Binding a Halobacillus trueperi restriction endonuclease with a nanobody

This site on a restriction endonuclease from Halobacillus trueperi poses a problem of mixed chemistry. Greasy and aromatic side chains lie among acidic and basic ones, so a binder must cover nonpolar surface while accommodating the charges beside it. None of these binders has been made or tested; all structures and outcomes are computed.

The target sequence, possibly one domain of the enzyme, is: MEEIDSMSGIQFETVLSHLLRSEGYDVKRTPKSGDYGADLVLRKGSDVIVVQAKRSSNNIGISAVNEIVGASGYYKANKRWVITNQFYTNAAIVQAHKNKVKLLDRDDLILMLRHYNKNSIKRKPILKDISKEKTNLWR

The starting binder, a nanobody of 116 residues, is: QVQLVESGGGLVQPGGRLRLSCAASGFTFSNFSMQWYRQSPGTERELVAAISSSGARKDYGDSVKGRFTISRDNAKTTVYLEMNSLKPEDTATYYCSAGGGLKEYWGRGTQVTVSS

The two are predicted to dock like this:
């Protein structure tokens, strides 16, 4: 995780794109123009998922949740996710539950990285990290 | 095959108590957070309680704080919900859920009915 913590936001989106594609999602990165509120759009089966990617030094607040709620209307997405290398404030968790936003925190990201590295189909390991604990409790 | 199997539901008087269990198999239980949800007919599913993979963090919905306690036994791959001071409003189907990374698993539910 230390490598992710030192990344730019653009590098973080690239890592997330690789992780999500390895899970079978079609991943499109959004243009940075306008106020649409999503960094990635995922497609798999009938699911269209808007994602806000937050590489941060601090816990993620309510604004990321509000942004992805708005983005789901624009992109006609049926699912809304926020993904971070950190954790969420209580306000963000409450808002996400009310608006059916999936929050993926640092511990979720660690498990995704482990799964990616375990799948040995000639992939370069993205990161070497074995951290545990502090999972986002709300789903 | 992943399984989450809830048990311990039933009919109970107001003010009574129940203990729900959720037996888990088919995944590395100690890597997953666990949750209890409930749903009454005609309503949306409501988050009741959650517990981190280690058991160190626990959170509760406002309507059950002080009355319900979530716990887990990683050696038995089981999560529990102790329900005290039960009210008619607690009548619902209770679902066990597991989350870790992108993985999310659900049980089939167990009925809890609080009535005279």
């Amino acid at each position: 995780m230390e490598e992710i913590d030192s990344m730019s936001g653009i590098q973080f989106e690239t890592v997330l794109s690789h992780l999500l594609r390895s899970e079978g999602y079609d991943v499109k990165r959004t243009p940075k123009s306008g106020d649409y509120g999503a960094d990635l759009v995922l497609r798999k089966g009938s699911d269209v998922i808007v994602v806000q990617a937050k590489r941060s030094s601090n816990n993620i607040g309510i604004s990321a949740v509000n942004e992805i709620v708005g983005a789901s209307g624009y992109y006609k997405a049926n699912k809304r996710w926020v993904i971070t290398n950190q954790f969420y404030t209580n306000a963000a968790i409450v808002q996400a539950h009310k608006n059916k936003v999936k929050l993926l925190d640092r511990d979720d990201l660690i498990l995704m990285l482990r799964h990616y590295n375990k799948n040995s189909i000639k992939r370069k390991p993205i990161l070497k990290d074995i951290s545990k604990e502090k999972t986002n409790l709300w789903r | 095959q992943v399984q989450l199997v809830e048990s311990g539901g039933g009919l109970v008087q107001p003010g009574g108590r129940l203990r729900l269990s959720c037996a888990a198999s088919g995944f590395t239980f100690s890597n997953f957070s666990m949750q209890w949800y409930r749903q009454s007919p005609g309503t949306e599913r409501e988050l009741v309680a959650a517990i981190s993979s280690s058991g160190a963090r626990k959170d509760y919905g406002d309507s059950v704080k002080g009355r319900f306690t979530i716990s887990r036994d990683n050696a038995k791959t089981t999560v529990y919900l102790e329900m005290n001071s039960l009210k008619p409003e607690d009548t619902a189907t209770y679902y066990c859920s597991a989350g870790g990374g992108l993985k999310e698993y659900w049980g089939r539910g167990t009925q809890v009915t609080v009535s005279s």

Numbering is sequential along each chain and follows no antibody scheme. CDR1, CDR2 and CDR3 are the nanobody's variable loops. At the outset, binder Leu102 in CDR3 rests against target Leu20, Glu23, Trp81 and Met112. In the binder's framework, Leu47 lies against target His97 and Glu44 forms a salt bridge with target Lys100. Every substitution is made in the binder, and each mutant is built on and compared with the incumbent, the best design so far.

How does p.Asn31Asp/p.Lys58Arg alter the interaction between binder and target?

Prediction: The interaction is greatly enhanced, and this mutant becomes the incumbent. In CDR1, Asp31 keeps asparagine's contact with target Leu111 and adds a salt bridge to target Arg114, supplying charge with little change in size. Position 58 in CDR2 has no lasting target contact as lysine or arginine. The binder also shifts, and its Leu47 gains a backbone hydrogen bond to target His97. The salt bridge is a plausible cause, but neither substitution is tried alone.

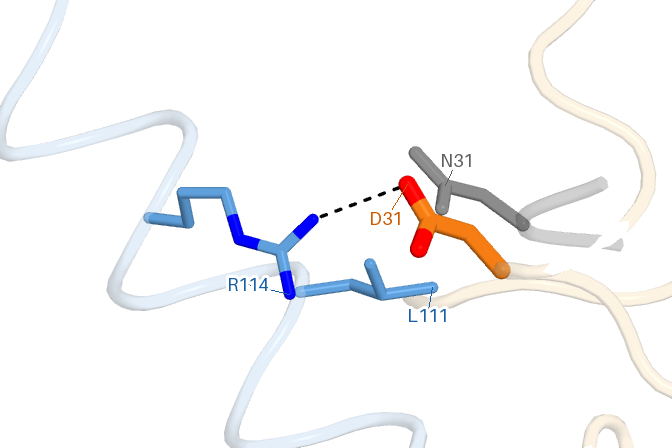
The p.Asn31Asp substitution beside target Leu111 and Arg114, with the old side chain gray, the new one orange and target residues blue. Only one of the repeated predictions is pictured each time, with dashes for its possible hydrogen bonds; the discussion ignores those that don't recur across predictions.

Does p.Arg57Val/p.Gly101Tyr give the target a stronger partner than the incumbent?

Prediction: No, a much weaker one. In the incumbent, Arg57 of CDR2 lies against target Phe87, and Gly101 of CDR3 makes a backbone hydrogen bond to target Asp108. The mutant cannot be placed reliably, so its contacts are unknown. Valine may be too short, or tyrosine too bulky for a glycine's place.

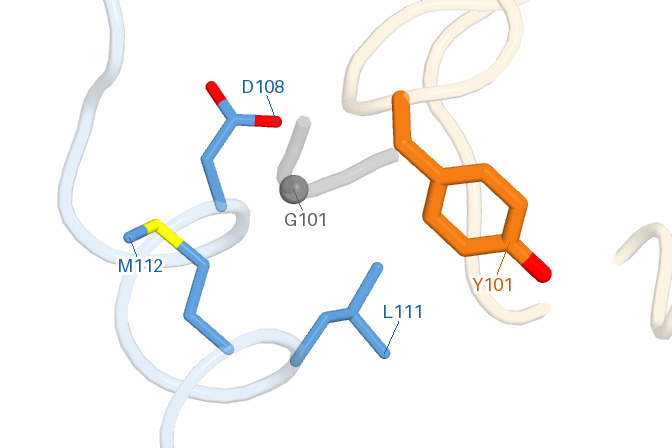
The p.Gly101Tyr substitution, laid onto the earlier design's pose, near target Asp108, Leu111 and Met112.

Does p.Ser53Pro improve complementarity at the interface?

Prediction: Yes, binding improves, and Pro53 is carried forward. Serine at this CDR2 position only grazes target Asp107, whereas proline's ring settles against it. Binder Asp59 also gains contact with target Asn90, and binder Tyr60 gains a backbone hydrogen bond to that same residue. Because proline restricts the backbone, it may hold the loop in a shape that suits this surface.

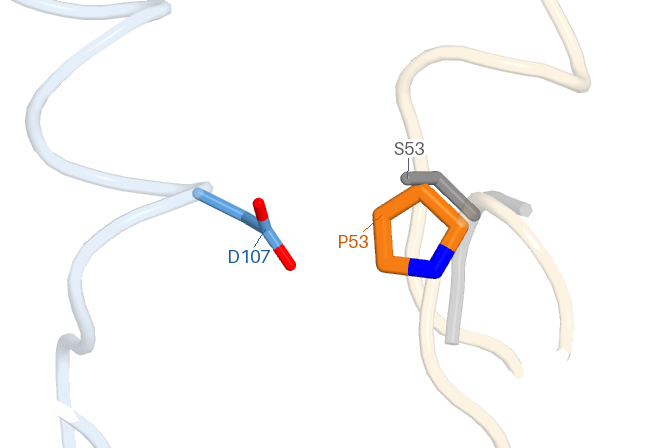
The p.Ser53Pro substitution beside target Asp107.

Would p.Pro53Tyr/p.Gly99Pro make the binder stick better to the target?

Prediction: No, it makes binding far worse. The incumbent has Pro53 against target Asp107 and Gly99, in CDR3, just brushing target Asp108. No dependable arrangement emerges for the mutant. A large ring might crowd CDR2, and a rigid proline might distort CDR3, but the two effects cannot be separated.

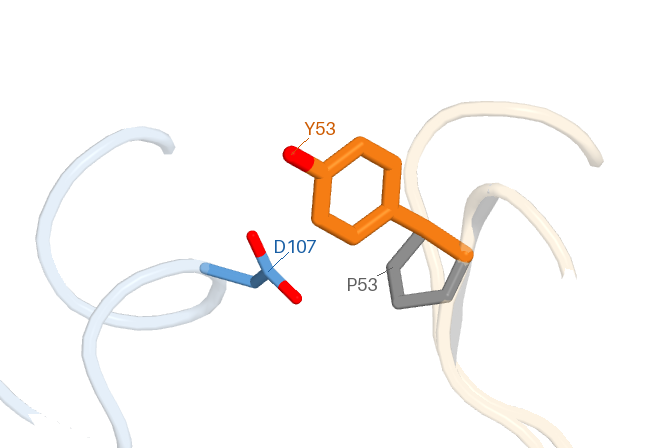
The p.Pro53Tyr substitution, laid onto the earlier design's pose, near target Asp107.

Claim: the p.Asp59Ile mutant is a better binder than the incumbent. Agree or disagree?

Prediction: Disagree; it is about equal, and the incumbent stays. Aspartate and isoleucine at this CDR2 position both lie against target Asn90 and Ile93. The salt bridge from binder Glu44 to target Lys100 disappears, as does the hydrogen bond from binder Tyr60 to target Asn90. A nonpolar neighbor may suit Ile93 well enough to offset those losses.

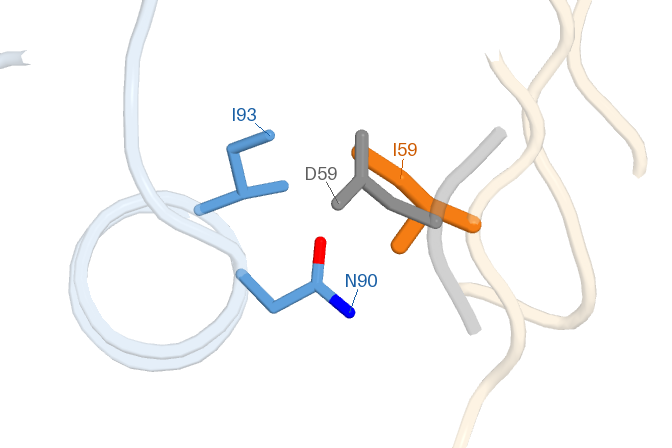
The p.Asp59Ile substitution beside target Asn90 and Ile93.

In terms of binding, is p.Asp59His an improvement or a regression?

Prediction: An improvement, and His59 joins the incumbent. Histidine meets the same target residues, Asn90 and Ile93. The binder's Glu44 salt bridge is again lost, so it seems dispensable, but its Tyr60 hydrogen bond survives. The contacts alone do not explain the gain. Perhaps a flat, partly polar ring suits a spot shared by an amide and a hydrocarbon.

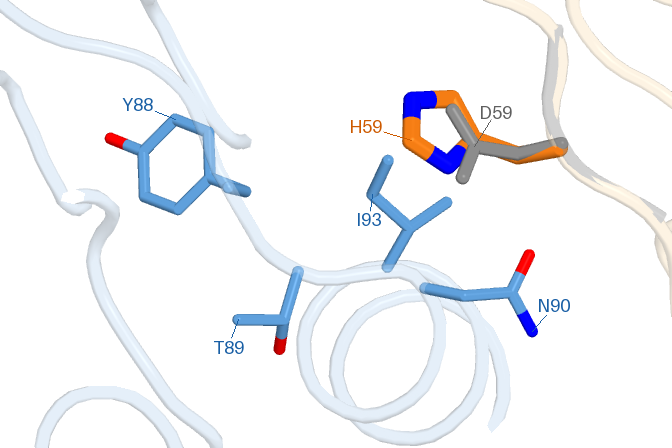
The p.Asp59His substitution near target Tyr88, Thr89, Asn90 and Ile93.

State how p.Pro53Asp/p.His59Gly alters the interaction with the target.

Prediction: The interaction is greatly diminished. Asp53 forms a salt bridge with target Lys134, but it also puts a negative charge close to target Asp107, where proline was neutral. Gly59 gives up histidine's contacts with target Asn90 and Ile93 and only skims target Trp138. Repulsion and lost packing are both reasonable explanations, and either could dominate.

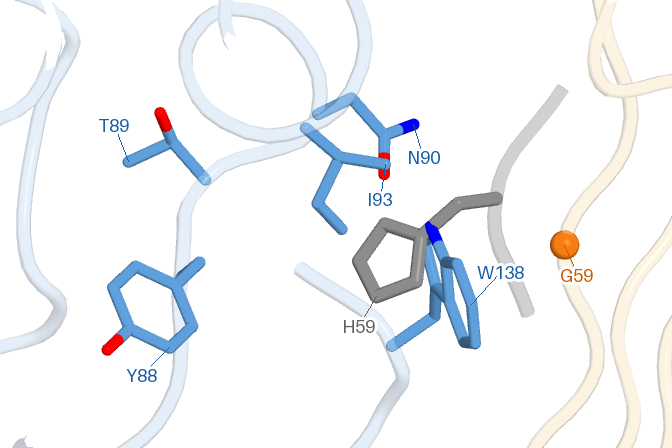
The p.His59Gly substitution with target Tyr88, Thr89, Asn90, Ile93 and Trp138.

Is p.Pro53His/p.Arg57Trp a stronger partner for the target than the incumbent?

Prediction: No, a far weaker one. His53 stays against target Asp107 and adds a hydrogen bond to it. The incumbent's Arg57, however, now forms salt bridges with target Asp105 and Asp107 as well as lying against target Phe87. Trp57 loses both bridges and hardly reaches Phe87. One new hydrogen bond probably cannot repay that, although removing proline may carry its own cost.

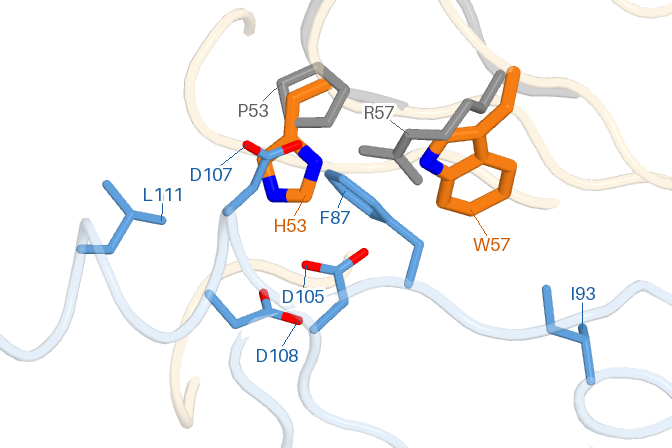
The p.Pro53His/p.Arg57Trp substitutions with target Phe87, Ile93, Asp105, Asp107, Asp108 and Leu111.

Does p.Gly101Ser give a better fit at the interface?

Prediction: No, binding worsens sharply. Gly101 makes a backbone hydrogen bond to target Asp108, whereas Ser101 makes one to target Lys102 instead. Binder Phe32 gains contact with target Leu111. The change of partner suggests that even a small side chain repositions CDR3, which may need the close approach or backbone angles that glycine allows.

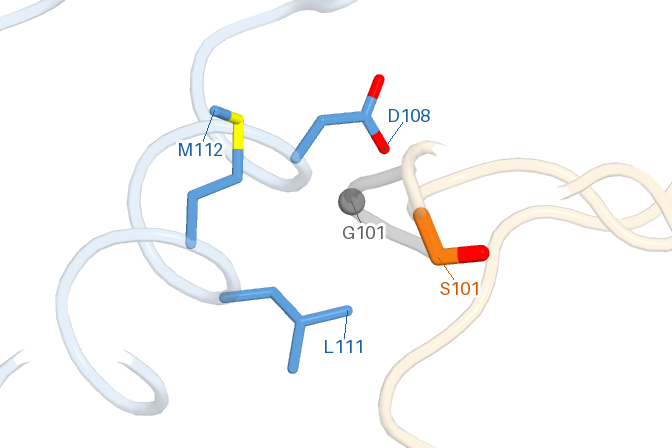
The p.Gly101Ser substitution near target Asp108, Leu111 and Met112.

Would the binder hold the target more tightly with p.Arg57Pro?

Prediction: No, binding gets worse. Proline has no persistent contact with the target, so the packing on target Phe87 and the salt bridges to target Asp105 and Asp107 all go. Made alone, this substitution points to the value of arginine, whose long chain can lie along a ring while its positive tip serves two carboxylates.

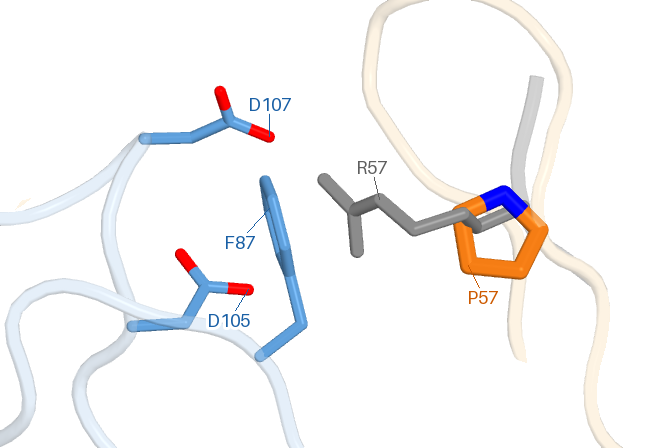
The p.Arg57Pro substitution near target Phe87, Asp105 and Asp107.

Claim: p.Arg57Thr/p.His59Lys binds better than the incumbent. Agree or disagree?

Prediction: Disagree; it binds much worse. Thr57 keeps none of arginine's contacts with target Phe87, Asp105 and Asp107. Lys59 still reaches target Ile93 but leaves target Asn90, which also loses its hydrogen bond with binder Tyr60. The binder retains a positive charge in CDR2, but not one that pairs with the aspartates. Both substitutions may contribute.

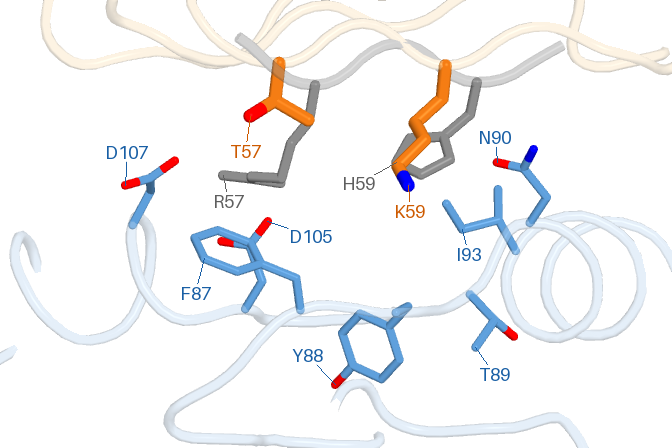
The p.Arg57Thr/p.His59Lys substitutions with target Phe87, Tyr88, Thr89, Asn90, Ile93, Asp105 and Asp107.

For binding, is p.Gly100Ser an advance on the incumbent or a regression?

Prediction: A large regression. Glycine and serine at this CDR3 position both make only glancing contact with target Asp108 and Leu111, so the contacts do not account for the result. The loop may rely on a backbone conformation that is easy for glycine and costly for other residues.

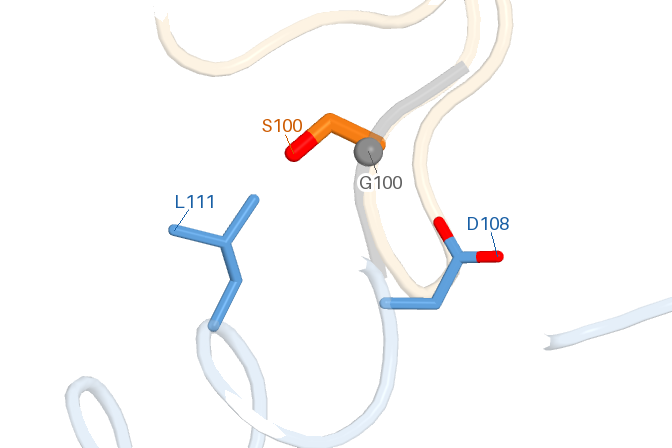
The p.Gly100Ser substitution near target Asp108 and Leu111.

What does p.Gly100Phe do to the interaction between binder and target?

Prediction: The interaction is much diminished. Phenylalanine rests on target Leu111, which glycine only brushes, and loses the light contact with target Asp108. The salt bridge between binder Glu44 and target Lys100 returns. These apparent gains do not rescue the mutant, which fits the idea that the loop needs glycine here for its shape.

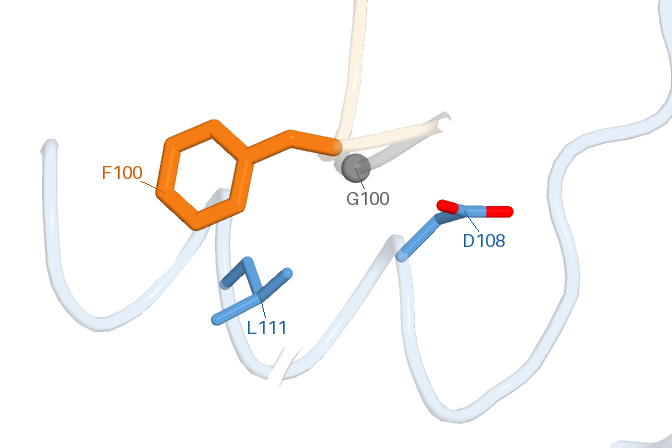
The p.Gly100Phe substitution near target Asp108 and Leu111.

Does the target find a stronger partner in p.Glu104Asp than in the incumbent?

Prediction: No, a roughly equivalent one, and Glu104 is retained. Both acids at this CDR3 position form a salt bridge with target Lys102. The flexible lysine can presumably adjust to a side chain that is one carbon shorter.

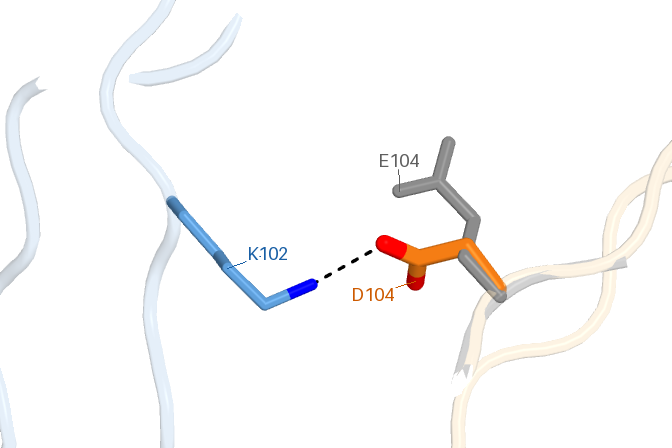
The p.Glu104Asp substitution beside target Lys102.

Does p.Gly100His improve complementarity with the target?

Prediction: No, binding worsens greatly. Histidine trades glycine's faint contacts with target Asp108 and Leu111 for firmer packing on Leu111 alone. Small polar, large nonpolar and polar aromatic replacements all fare badly, so the likely problem is having a side chain here at all.

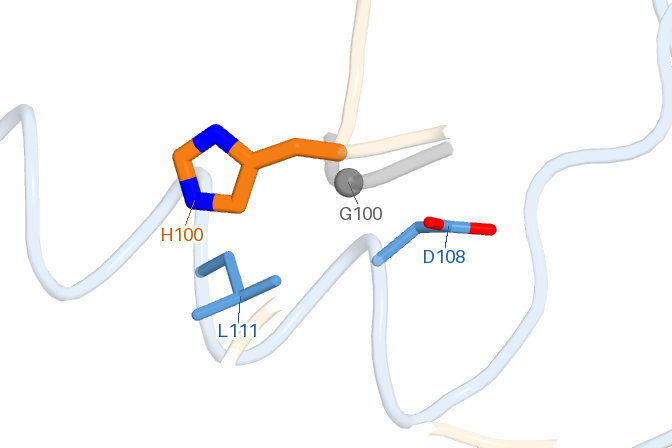
The p.Gly100His substitution near target Asp108 and Leu111.

Will p.Gly101His make the binder stick better to the target?

Prediction: No, it makes binding far worse. His101 forms a hydrogen bond with target Glu23 and lies against target Leu111 and His115. However, glycine's backbone hydrogen bond to target Asp108 is gone, along with the salt bridge from binder Glu104 to target Lys102. As with serine, the side chain seems to unseat CDR3, at a cost the new contacts do not cover.

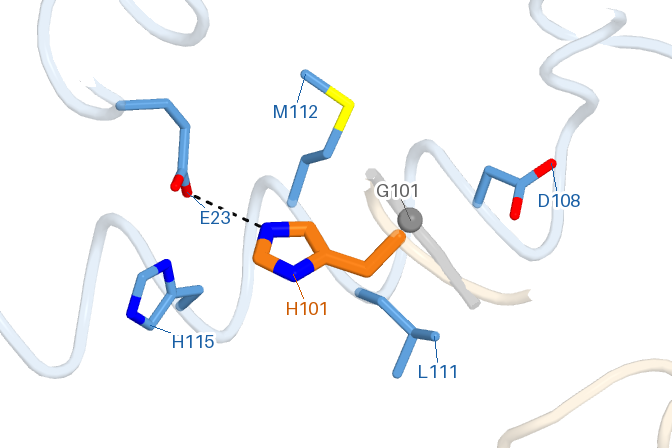
The p.Gly101His substitution with target Glu23, Asp108, Leu111, Met112 and His115.

Claim: the p.Ser52Gly mutant outperforms the incumbent as a binder. Agree or disagree?

Prediction: Disagree; it is about equal, and Ser52 stays. This CDR2 serine only grazes target Asp107, and glycine has no lasting target contact. The side chain appears to contribute little.

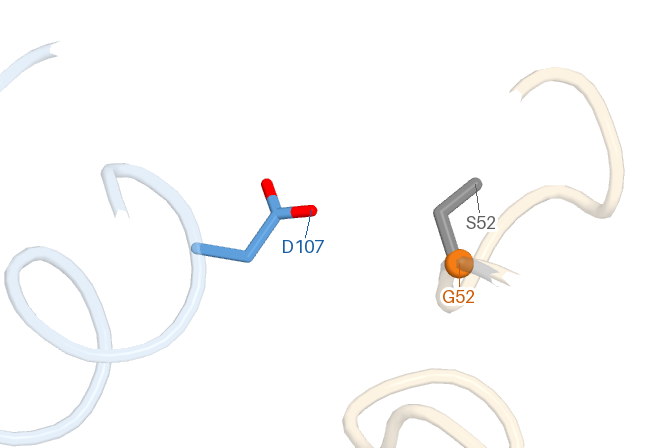
The p.Ser52Gly substitution near target Asp107.

The best design overall is p.Asn31Asp/p.Ser53Pro/p.Lys58Arg/p.Asp59His. Its interface is modelled with confidence, and it is predicted to bind far better than the starting nanobody.

Its sequence is: QVQLVESGGGLVQPGGRLRLSCAASGFTFSDFSMQWYRQSPGTERELVAAISPSGARRHYGDSVKGRFTISRDNAKTTVYLEMNSLKPEDTATYYCSAGGGLKEYWGRGTQVTVSS

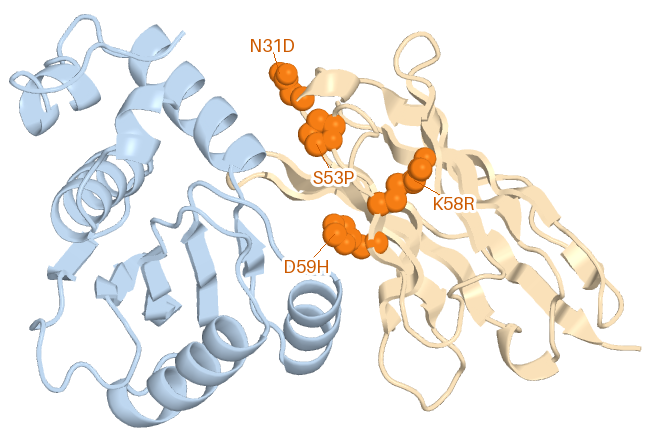
The whole final complex, with the target pale blue, the binder pale orange and side chains that differ from the start shown as orange spheres.

In CDR2, the predictions favor a long, positive arginine at position 57, reaching target Phe87, Asp105 and Asp107. They favor a compact proline at 53 against target Asp107, and histidine at 59 against target Asn90 and Ile93, with binder Tyr60 hydrogen bonding to Asn90. In CDR1, the favored design has aspartate at 31 beside target Leu111 and Arg114, though its benefit is seen only together with binder Arg58.

In CDR3, the predictions favor glycine at both 100 and 101, preserving the backbone hydrogen bond to target Asp108, and accept either acid at 104 opposite target Lys102. Binder Leu102 covers target Glu23, Trp81 and Met112, while framework Tyr37 and Leu47 rest on target His97, although these three are never varied. The predictions argue against removing binder Arg57, against adding side chains at binder positions 100 and 101 even when they make new contacts, and, less certainly, against placing an acid beside target Asp107.